The target was an RNA polymerase sigma factor from Flavobacteriaceae.

Target sequence: MNQMEQEKLFMDWFDKYQGVIIKIARSFTSSADDFDDLYQEIIIQIWKSTVYFRGESSAMTWVYKVAINRATLWKKRESKRLELVKSIDLPLTLLKMDDGYPDHFEYLYEGIRKLNKIDRSLILLVLDEVSHKEISQIMGLSESAVGVRIHRVKKKLLGLIKRD

Starting nanobody, numbered sequentially along the chain: QVQLVESGGGLVQAGGSLRLSCAASGRTYGILAMGWFRQAPGKEREFVAAINLLGDSTYYADSVKGRFTISRDNAKNTVYLQMNSLKPEDTAVYYCAAGNRLPSEMRPSTVDYWGQGTQVTVSS

This is the structural model for those sequences.
């Protein structure tokens, strides 16, 4: 794949899926600086991934997988960094910048960030109206398992959204 | 938003070299490419060179190929333009540019952010 072909493919994906990349980055971060960093890492990985795409799945499935996998890895690195900072007795408030996201769905994203990796990935895909069949392919679960787990995650999320 | 700050312009003799720098700051997460345009007096702003987020995709105007090299330092969010074998016709104000299109699609109408410009003057 030459440079022009790679740019064209990437721009098609970017134009179509930028919204989902933003949602993923928001669900794994709680500050503007972290969002910006994760968003860029996801974009870089999607760019790099263009040369490996063989059309064995939909482009949507491919982009979601790349984005979710990168966000998960990024979150693990942040958790280890935070553990290190705690070991040197530094106040956590110095690490956090709460710029917020201008979004009336902030409640929802606060709840989503409290979900484990698998449940978070499921609910993000549901919010983008991805079919249960595609979700099963992305997540490596049976379609029946997807349905059962989505129901359970929705109930769990409702409990987490409650204030106080 | 995004701020772009150029440096490195000046006066140089024909055949000489200059290196321009452009540091990006602020909310840069939506930028897919950075690059350089130039504008001589009485002329339209023209594309010079662009580089993507990673630095592995570059695009050059025909008039500068082989003489100019664009590069970036991702840790500093800084893009460089190494200008060699300068000619009097390279004299212009050089503007740093950034946007959400990749290098081959950068043009004045697709640029989201401009720097203030830095003067490059090449004497004969």
């Amino acid at each position: 794949m030459n440079q022009m072909e790679q740019e064209k493919l990437f721009m098609d994906w970017f134009d179509k899926y930028q919204g989902v990349i933003i949602k993923i980055a928001r669900s794994f971060t709680s500050s503007a600086d972290d969002f910006d960093d994760l968003y860029q890492e996801i974009i870089i990985q999607i760019w790099k991934s263009t040369v490996y795409f063989r059309g064995e799945s939909s482009a949507m499935t491919w982009v979601y997988k790349v984005a979710i996998n990168r966000a998960t890895l990024w979150k693990k690195r942040e958790s280890k960094r935070l553990e290190l900072v705690k070991s040197i007795d530094l106040p956590l408030t110095l690490l956090k910048m709460d710029d917020g996201y201008p979004d009336h769905f902030e409640y929802l994203y606060e709840g989503i960030r409290k979900l484990n990796k698998i449940d978070r990935s499921l609910i993000l895909l549901v919010l983008d109206e991805v079919s249960h069949k595609e979700i099963s392919q992305i997540m490596g679960l049976s379609e029946s398992a997807v349905g059962v787990r989505i129901h359970r995650v929705k109930k769990k999320l409702l409990g987490l959204i409650k204030r106080d | 938003q995004v701020q772009l700050v150029e440096s490195g312009g000046g006066l140089v003799q024909a055949g000489g070299s200059l290196r321009l720098s452009c540091a990006a700051s602020g909310r840069t997460y939506g930028i897919l490419a950075m690059g350089w345009f130039r504008q001589a007096p009485g002329k339209e702003r023209e594309f010079v060179a662009a580089i993507n987020l990673l630095g592995d995709s570059t695009y050059y105007a025909d008039s500068v190929k082989g003489r100019f090299t664009i590069s970036r330092d991702n840790a500093k969010n800084t893009v460089y333009l190494q200008m060699n074998s300068l000619k009097p016709e390279d004299t212009a104000v050089y503007y740093c540019a950034a946007g959400n299109r990749l290098p081959s699609e950068m043009r004045p109408s697709t640029v989201d952010y401009w720097g203030q410009g830095t003067q490059v003057t090449v004497s004969s």

All structures and binding outcomes here came from computed models of the complex, and none was measured.

## Mutant 1: Thr28

We begin with T28Q, in the binder's CDR1, where the predicted effect was strongly negative. Thr28 had only grazed the target's Gln40, yet with the longer glutamine the nanobody could not be placed reliably. So faint a contact does not explain the loss, though threonine may have helped shape the loop.

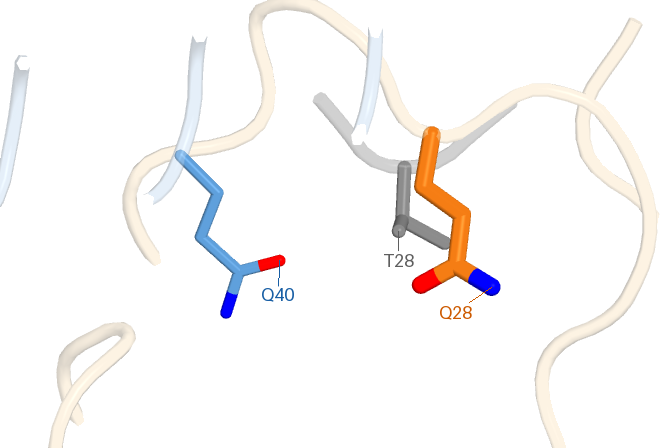
T28Q beside the target's Gln40, with the old side chain in gray, the new one in orange and the target in blue. Here and below, any dashes link polar atoms that lie close in one sampled model; a bond that most other predictions lack is treated as absent in the text.

## Mutant 2: Arg27 and Tyr29

R27M+Y29W was expected to reduce affinity sharply. In the incumbent, still the starting design, Arg27 formed a salt bridge with the target's Asp36, while Tyr29 lay against target residues Phe35, Asp36 and Tyr39. The mutant had no trustworthy binding mode. Losing the charge, enlarging the ring, or both could have been responsible.

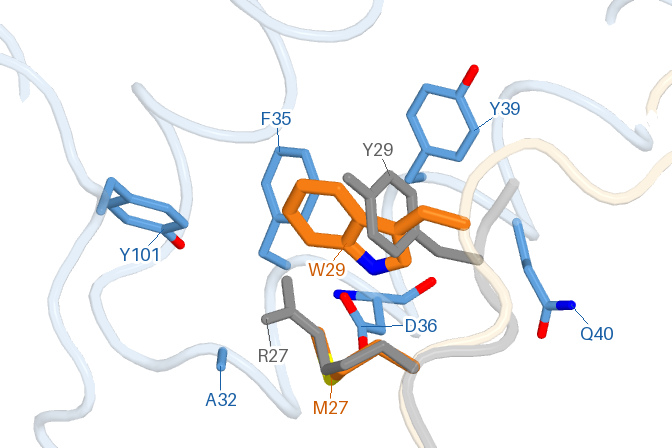
R27M+Y29W laid onto the earlier design's pose, near target residues including Phe35, Asp36, Tyr39 and Gln40.

## Mutant 3: Leu54 and Leu102

Next came L54T+L102F, predicted to be neutral, so the incumbent stayed. In CDR2, Leu54 had touched the target's Ile44, Trp47 and Lys48, whereas the smaller threonine reached only Ile44. In CDR3, Phe102 kept leucine's target partners, Glu7, Phe10, Met11 and Trp47, suggesting room for an aromatic ring. A backbone hydrogen bond from binder Thr58 to target Gln3 disappeared.

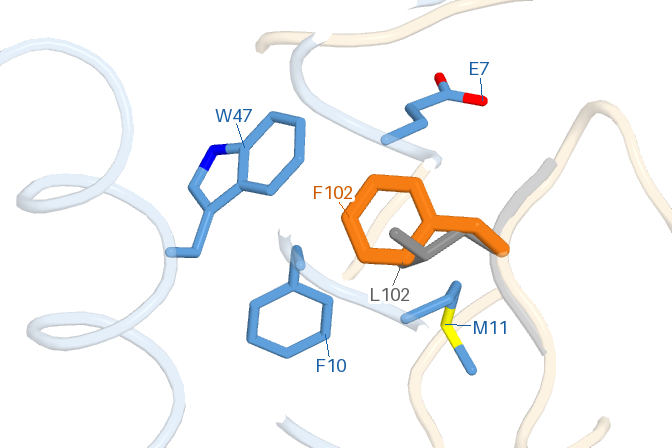
L102F among the target's Glu7, Phe10, Met11 and Trp47.

## Mutant 4: Asn100

The CDR3 substitution N100L was predicted to be highly deleterious. Asn100 had made only glancing contact with the target's Met11 and Phe14, and leucine left the complex poorly defined. The contacts offer little explanation; perhaps the polar amide supported the loop's conformation.

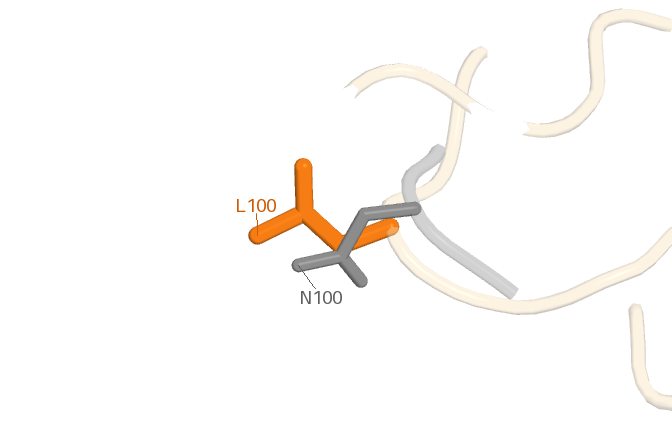
N100L, with no target residue close enough to be drawn.

## Mutant 5: Tyr29

With Y29V, the nanobody was expected to be a much weaker binder. Tyrosine had spread across the target's Phe35, Asp36 and Tyr39, and no convincing arrangement emerged with valine. A short, branched side chain probably could not cover that stretch of helix as a broad ring did.

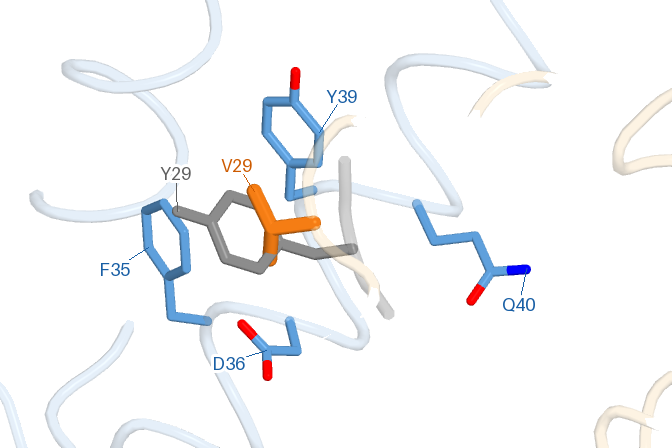
Y29V facing the target's Phe35, Asp36, Tyr39 and Gln40.

## Mutant 6: Tyr29 and Leu54

For Y29R+L54Y, the predicted effect was negative. Arg29 retained tyrosine's partners and added a salt bridge to the target's Asp36, while binder Arg27 gained one to target Asp33. Tyr54 still met the target's Ile44 and Trp47 but not Lys48. The extra charge pairs apparently did not repay the cost, which could have come from either substitution.

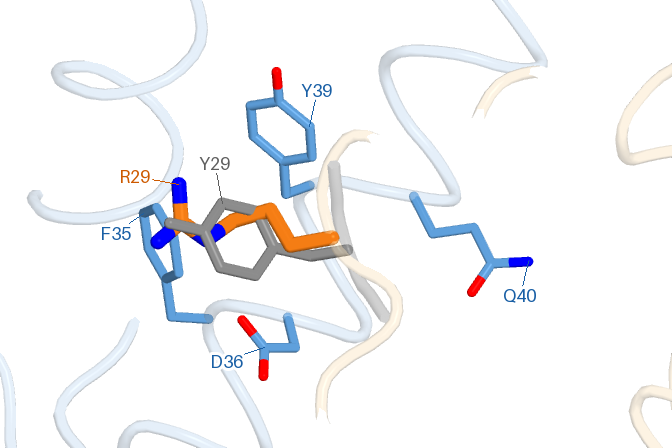
Y29R with target residues Phe35, Asp36, Tyr39 and Gln40.

## Mutant 7: Ser57

S57D, in CDR2, was predicted to be very harmful. Ser57 had hydrogen-bonded to the target's Gln3 and Glu7 and rested against Gln3 and Trp47. With aspartate, the binder's placement became uncertain. A plausible reason is that it exchanged a hydrogen-bond donor for a negative charge next to an acidic target residue.

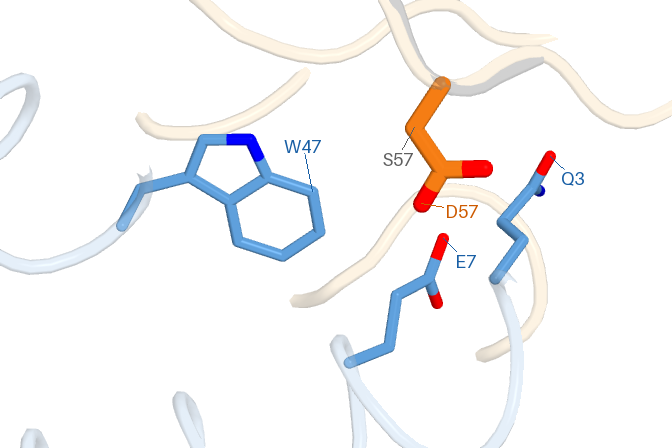
S57D superimposed on the earlier design's pose, with the target's Gln3, Glu7 and Trp47.

## Mutant 8: Asp56 and Thr110

D56G+T110E was expected to enhance affinity, and it became the incumbent. Gly56 gave up aspartate's hydrogen bond to the target's Trp47, and CDR3 position 110 had no lasting target contact before or after. Nearby, binder Asn52 settled against Trp47, and Leu54 reached the target's Phe10 and Ile43 while leaving Lys48. The binder's Leu32 and Leu53 lost touch with target Phe10 and Ile44, respectively.

Glycine's flexibility may have let CDR2 seat Leu54 better in the hydrophobic patch, but neither substitution was tested alone.

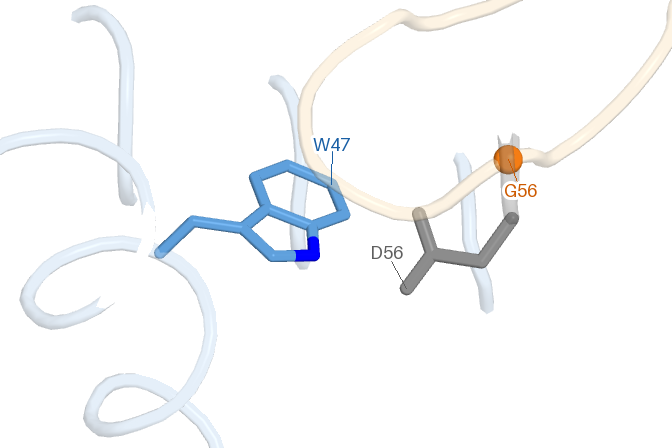
D56G next to the target's Trp47.

## Mutant 9: Tyr29

On this new background, Y29E had a strongly negative predicted effect. Glutamate touched the target's Asp36 and Gln40 but lost the ring's contacts with Phe35 and Tyr39. Binder Arg27 also lost its packing against Asp36, although binder Tyr59 gained contact with target Glu7. Bringing a carboxylate close to Asp36 probably added repulsion to the loss of aromatic surface.

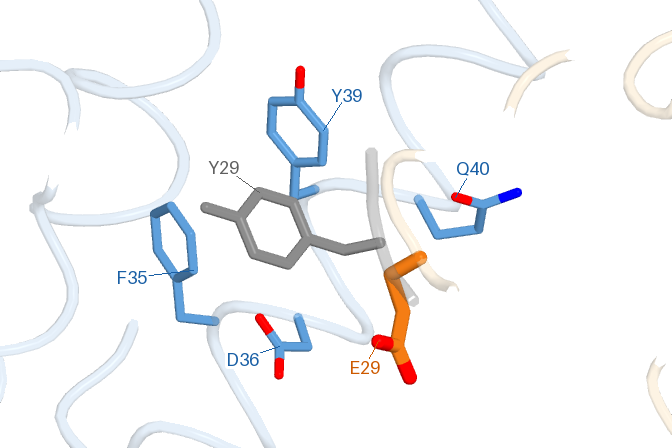
Y29E alongside the target's Phe35, Asp36, Tyr39 and Gln40.

## Mutant 10: Gly55 and Ser104

The G55R+S104T mutant was expected to be a far weaker binder. Gly55 had sat at the edge of the target's Trp47, and Ser104 had held target Glu7 through backbone and side-chain hydrogen bonds. No dependable complex was obtained. Arginine might have strained the CDR2 turn, or threonine's methyl group might have disturbed the bonds to Glu7.

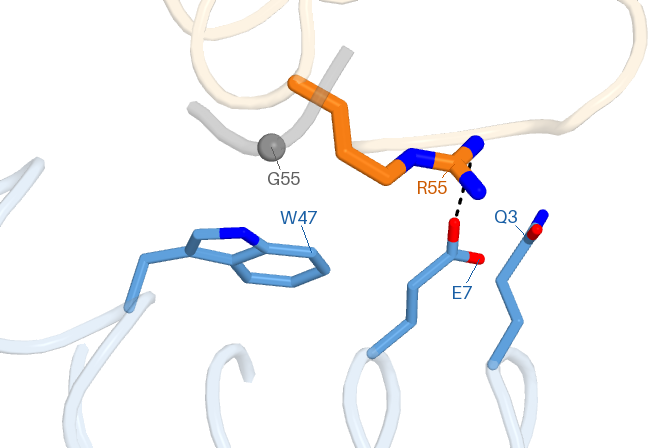
G55R near the target's Gln3, Glu7 and Trp47.

## Mutant 11: Asp112

D112H, in CDR3, was predicted to be beneficial and was carried forward. Neither aspartate nor histidine engaged the target consistently, but binder Leu32 regained its contact with target Phe10. Any benefit was presumably indirect, and the contacts do not establish its cause.

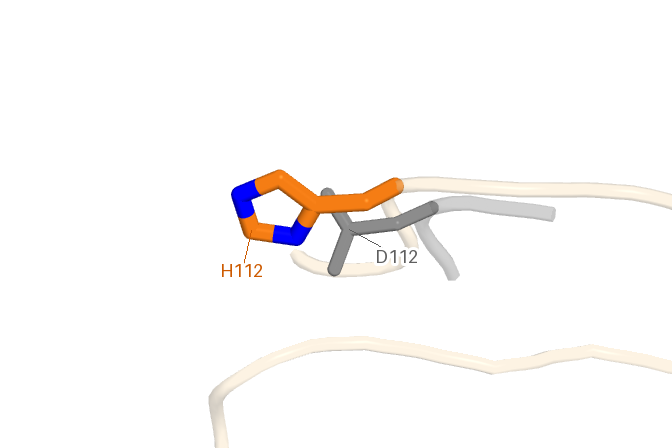
D112H, with no target residue near enough to appear.

## Mutant 12: Pro103

P103L was expected to reduce affinity relative to that incumbent. Pro103 had only brushed the target's Glu7, and leucine found no stable partner. Next door, binder Ser104 lost its hydrogen bonds to Glu7. Proline's rigid ring may therefore have mattered by holding its neighbour in position.

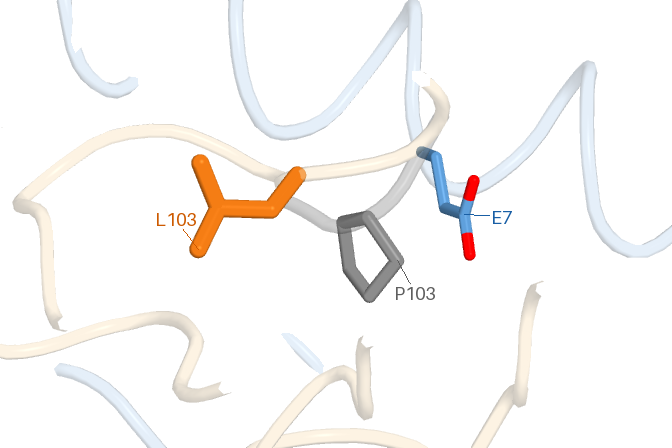
P103L beside the target's Glu7.

## Mutant 13: Gly99 and His112

The predicted effect of G99A+H112D was positive, making it the incumbent. Neither CDR3 position made persistent target contact, before or after. Binder Tyr29 added the target's Gln40, while binder Leu32 drew back from Phe10, Met11 and Phe14.

Because Asp112 was restored, this design differed from mutant 8 only by G99A, so its advantage over that design belonged to alanine. The methyl group may have restrained a flexible loop, although the contacts alone do not show this.

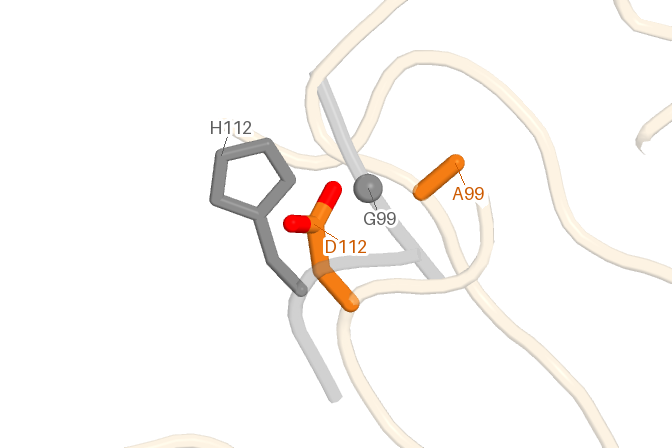
G99A+H112D, with no target residue within drawing distance.

## Mutant 14: Arg27 and Asn52

R27H+N52Y was predicted to be severely deleterious. Histidine, shorter and mostly uncharged, lost arginine's salt bridge to the target's Asp36. Asn52 had hydrogen-bonded to target Glu7 and touched Trp47, whereas tyrosine merely leaned on Glu7.

Elsewhere in the binder, Tyr29 left target Gln40, Leu102 left Trp47 and Ser104 lost its backbone bond to Glu7, though Leu32 recovered target Phe14. Both ends of the site seemed disturbed, and either substitution could have contributed.

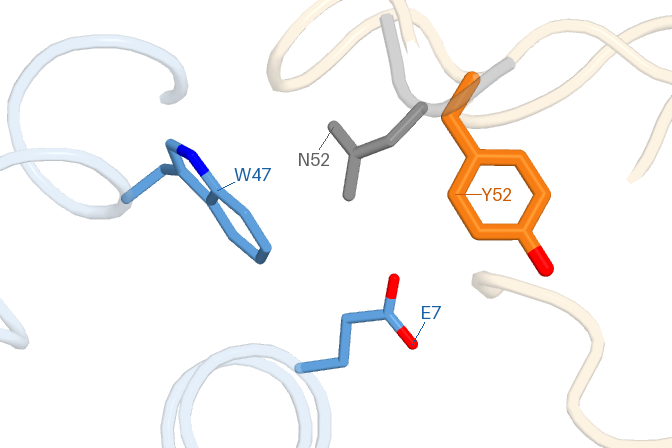
N52Y with the target's Glu7 and Trp47.

## Mutant 15: Leu54

L54D was expected to reduce affinity greatly. In the incumbent, Leu54 nestled among the target's Phe10, Ile43, Ile44 and Trp47, and the aspartate mutant could not be positioned with any certainty. Stripping water from a carboxylate to bury it among nonpolar groups is costly, which probably accounted for the result.

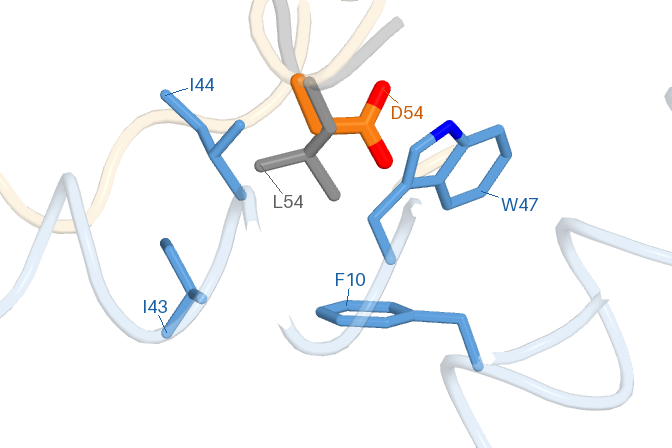
L54D overlaid on the earlier design's pose, amid the target's Phe10, Ile43, Ile44 and Trp47.

## Mutant 16: Tyr29 and Leu32

Back in CDR1, Y29W+L32W was predicted to be highly harmful. Tyr29 had covered the target's Phe35, Asp36, Tyr39 and Gln40, while Leu32 only skimmed Phe10, Met11 and Ile43. With tryptophan at both positions, the binding geometry was unresolved. Excess bulk was a plausible cause, but it could not be assigned to either site.

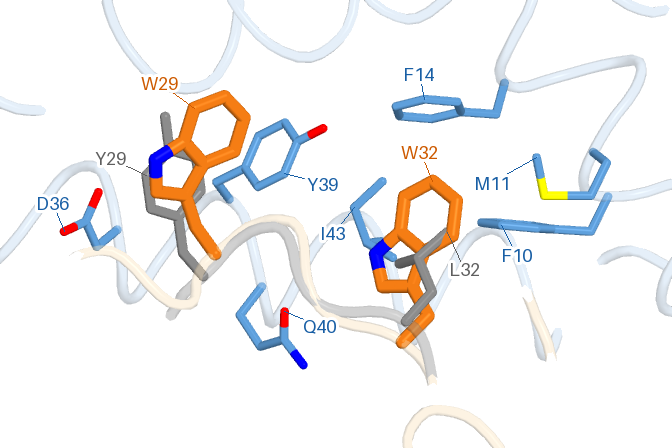
Y29W+L32W with the target's Phe10, Met11, Phe14, Asp36, Tyr39, Gln40 and Ile43.

## Mutant 17: Leu54 and Ser104

For L54M+S104N, the predicted effect was negative and large. Methionine kept the target's Ile43, Ile44 and Trp47 but missed Phe10. Asn104 lost serine's hydrogen bonds to target Glu7, retaining only faint contact with it and Met4. Binder Leu102 also left Glu7 and Tyr29 left target Gln40, while Leu32 regained target Met11 and Phe14. A looser hold on Glu7, a poorer hydrophobic fit, or both may have been at work.

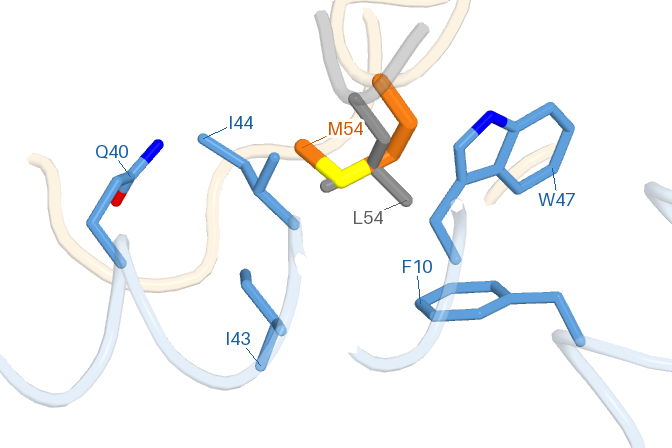
L54M among the target's Phe10, Gln40, Ile43, Ile44 and Trp47.

## Mutant 18: Leu32 and Ser57

L32W+S57T was expected to be a much weaker binder. Unlike leucine, Trp32 pressed against the target's Phe10, Met11, Phe14 and Ile43, and Thr57 preserved serine's hydrogen bond and packing with target Gln3. However, the binder's Tyr29 and Asn52 lost contact with target Gln40 and Trp47, respectively. Added bulk at either position may have displaced the neighbouring loops.

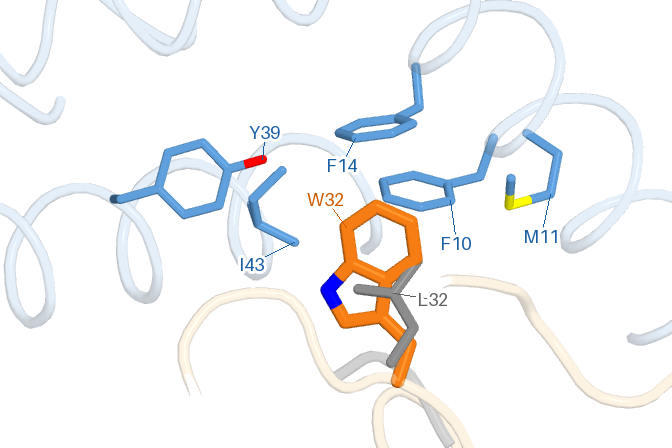
L32W against the target's Phe10, Met11, Phe14, Tyr39 and Ile43.

## What the predictions favored

The best design overall was mutant 13, carrying D56G+G99A+T110E, and it was expected to be a far stronger binder than the starting nanobody.

Final sequence: QVQLVESGGGLVQAGGSLRLSCAASGRTYGILAMGWFRQAPGKEREFVAAINLLGGSTYYADSVKGRFTISRDNAKNTVYLQMNSLKPEDTAVYYCAAANRLPSEMRPSEVDYWGQGTQVTVSS

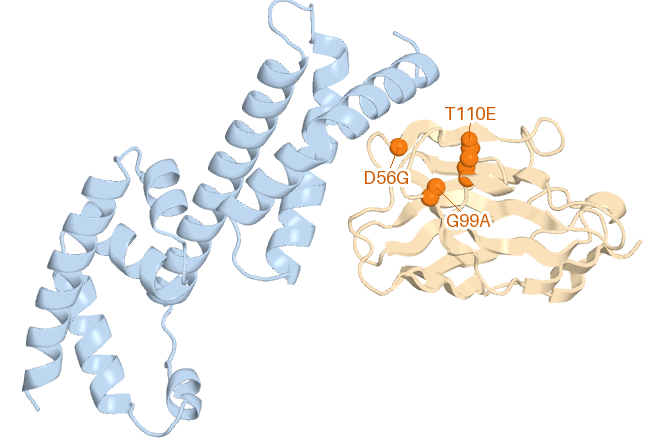
The whole final complex, with the target in pale blue, the binder in pale orange and the side chains that differ from the start as orange spheres.

None of the retained substitutions made sustained contact with the target. The predictions favored keeping the main contact residues and adjusting their surroundings, with alanine at binder position 99 and glycine at 56 accompanied by glutamate at 110.

At the centre, they favored hydrophobic side chains: binder Leu54 against the target's Phe10, Ile43, Ile44 and Trp47, and binder Leu102 against Phe10, Met11 and Trp47. Threonine and phenylalanine at those positions were tolerated together. On one flank, the preferred design placed aromatic Tyr29 along the target helix from Phe35 to Gln40. Its positively charged Arg27 and Arg101 paired with the target's Asp36 and Asp15, though Arg101 was never varied. On the other flank it used neutral hydrogen-bonding groups, with Asn52, Tyr59 and Ser104 meeting target Glu7, and Ser57 meeting target Gln3.

The predictions argued against acidic residues at binder positions 29, 54 and 57, and every mutant that replaced Tyr29 or put tryptophan at 32 fared worse. They also urged care with the binder's Thr28, Asn100 and Pro103, which hardly met the target but were costly to change. An added salt bridge or a larger side chain did not guarantee a predicted gain; the favored binder kept its hydrophobic centre and both flanks engaged together.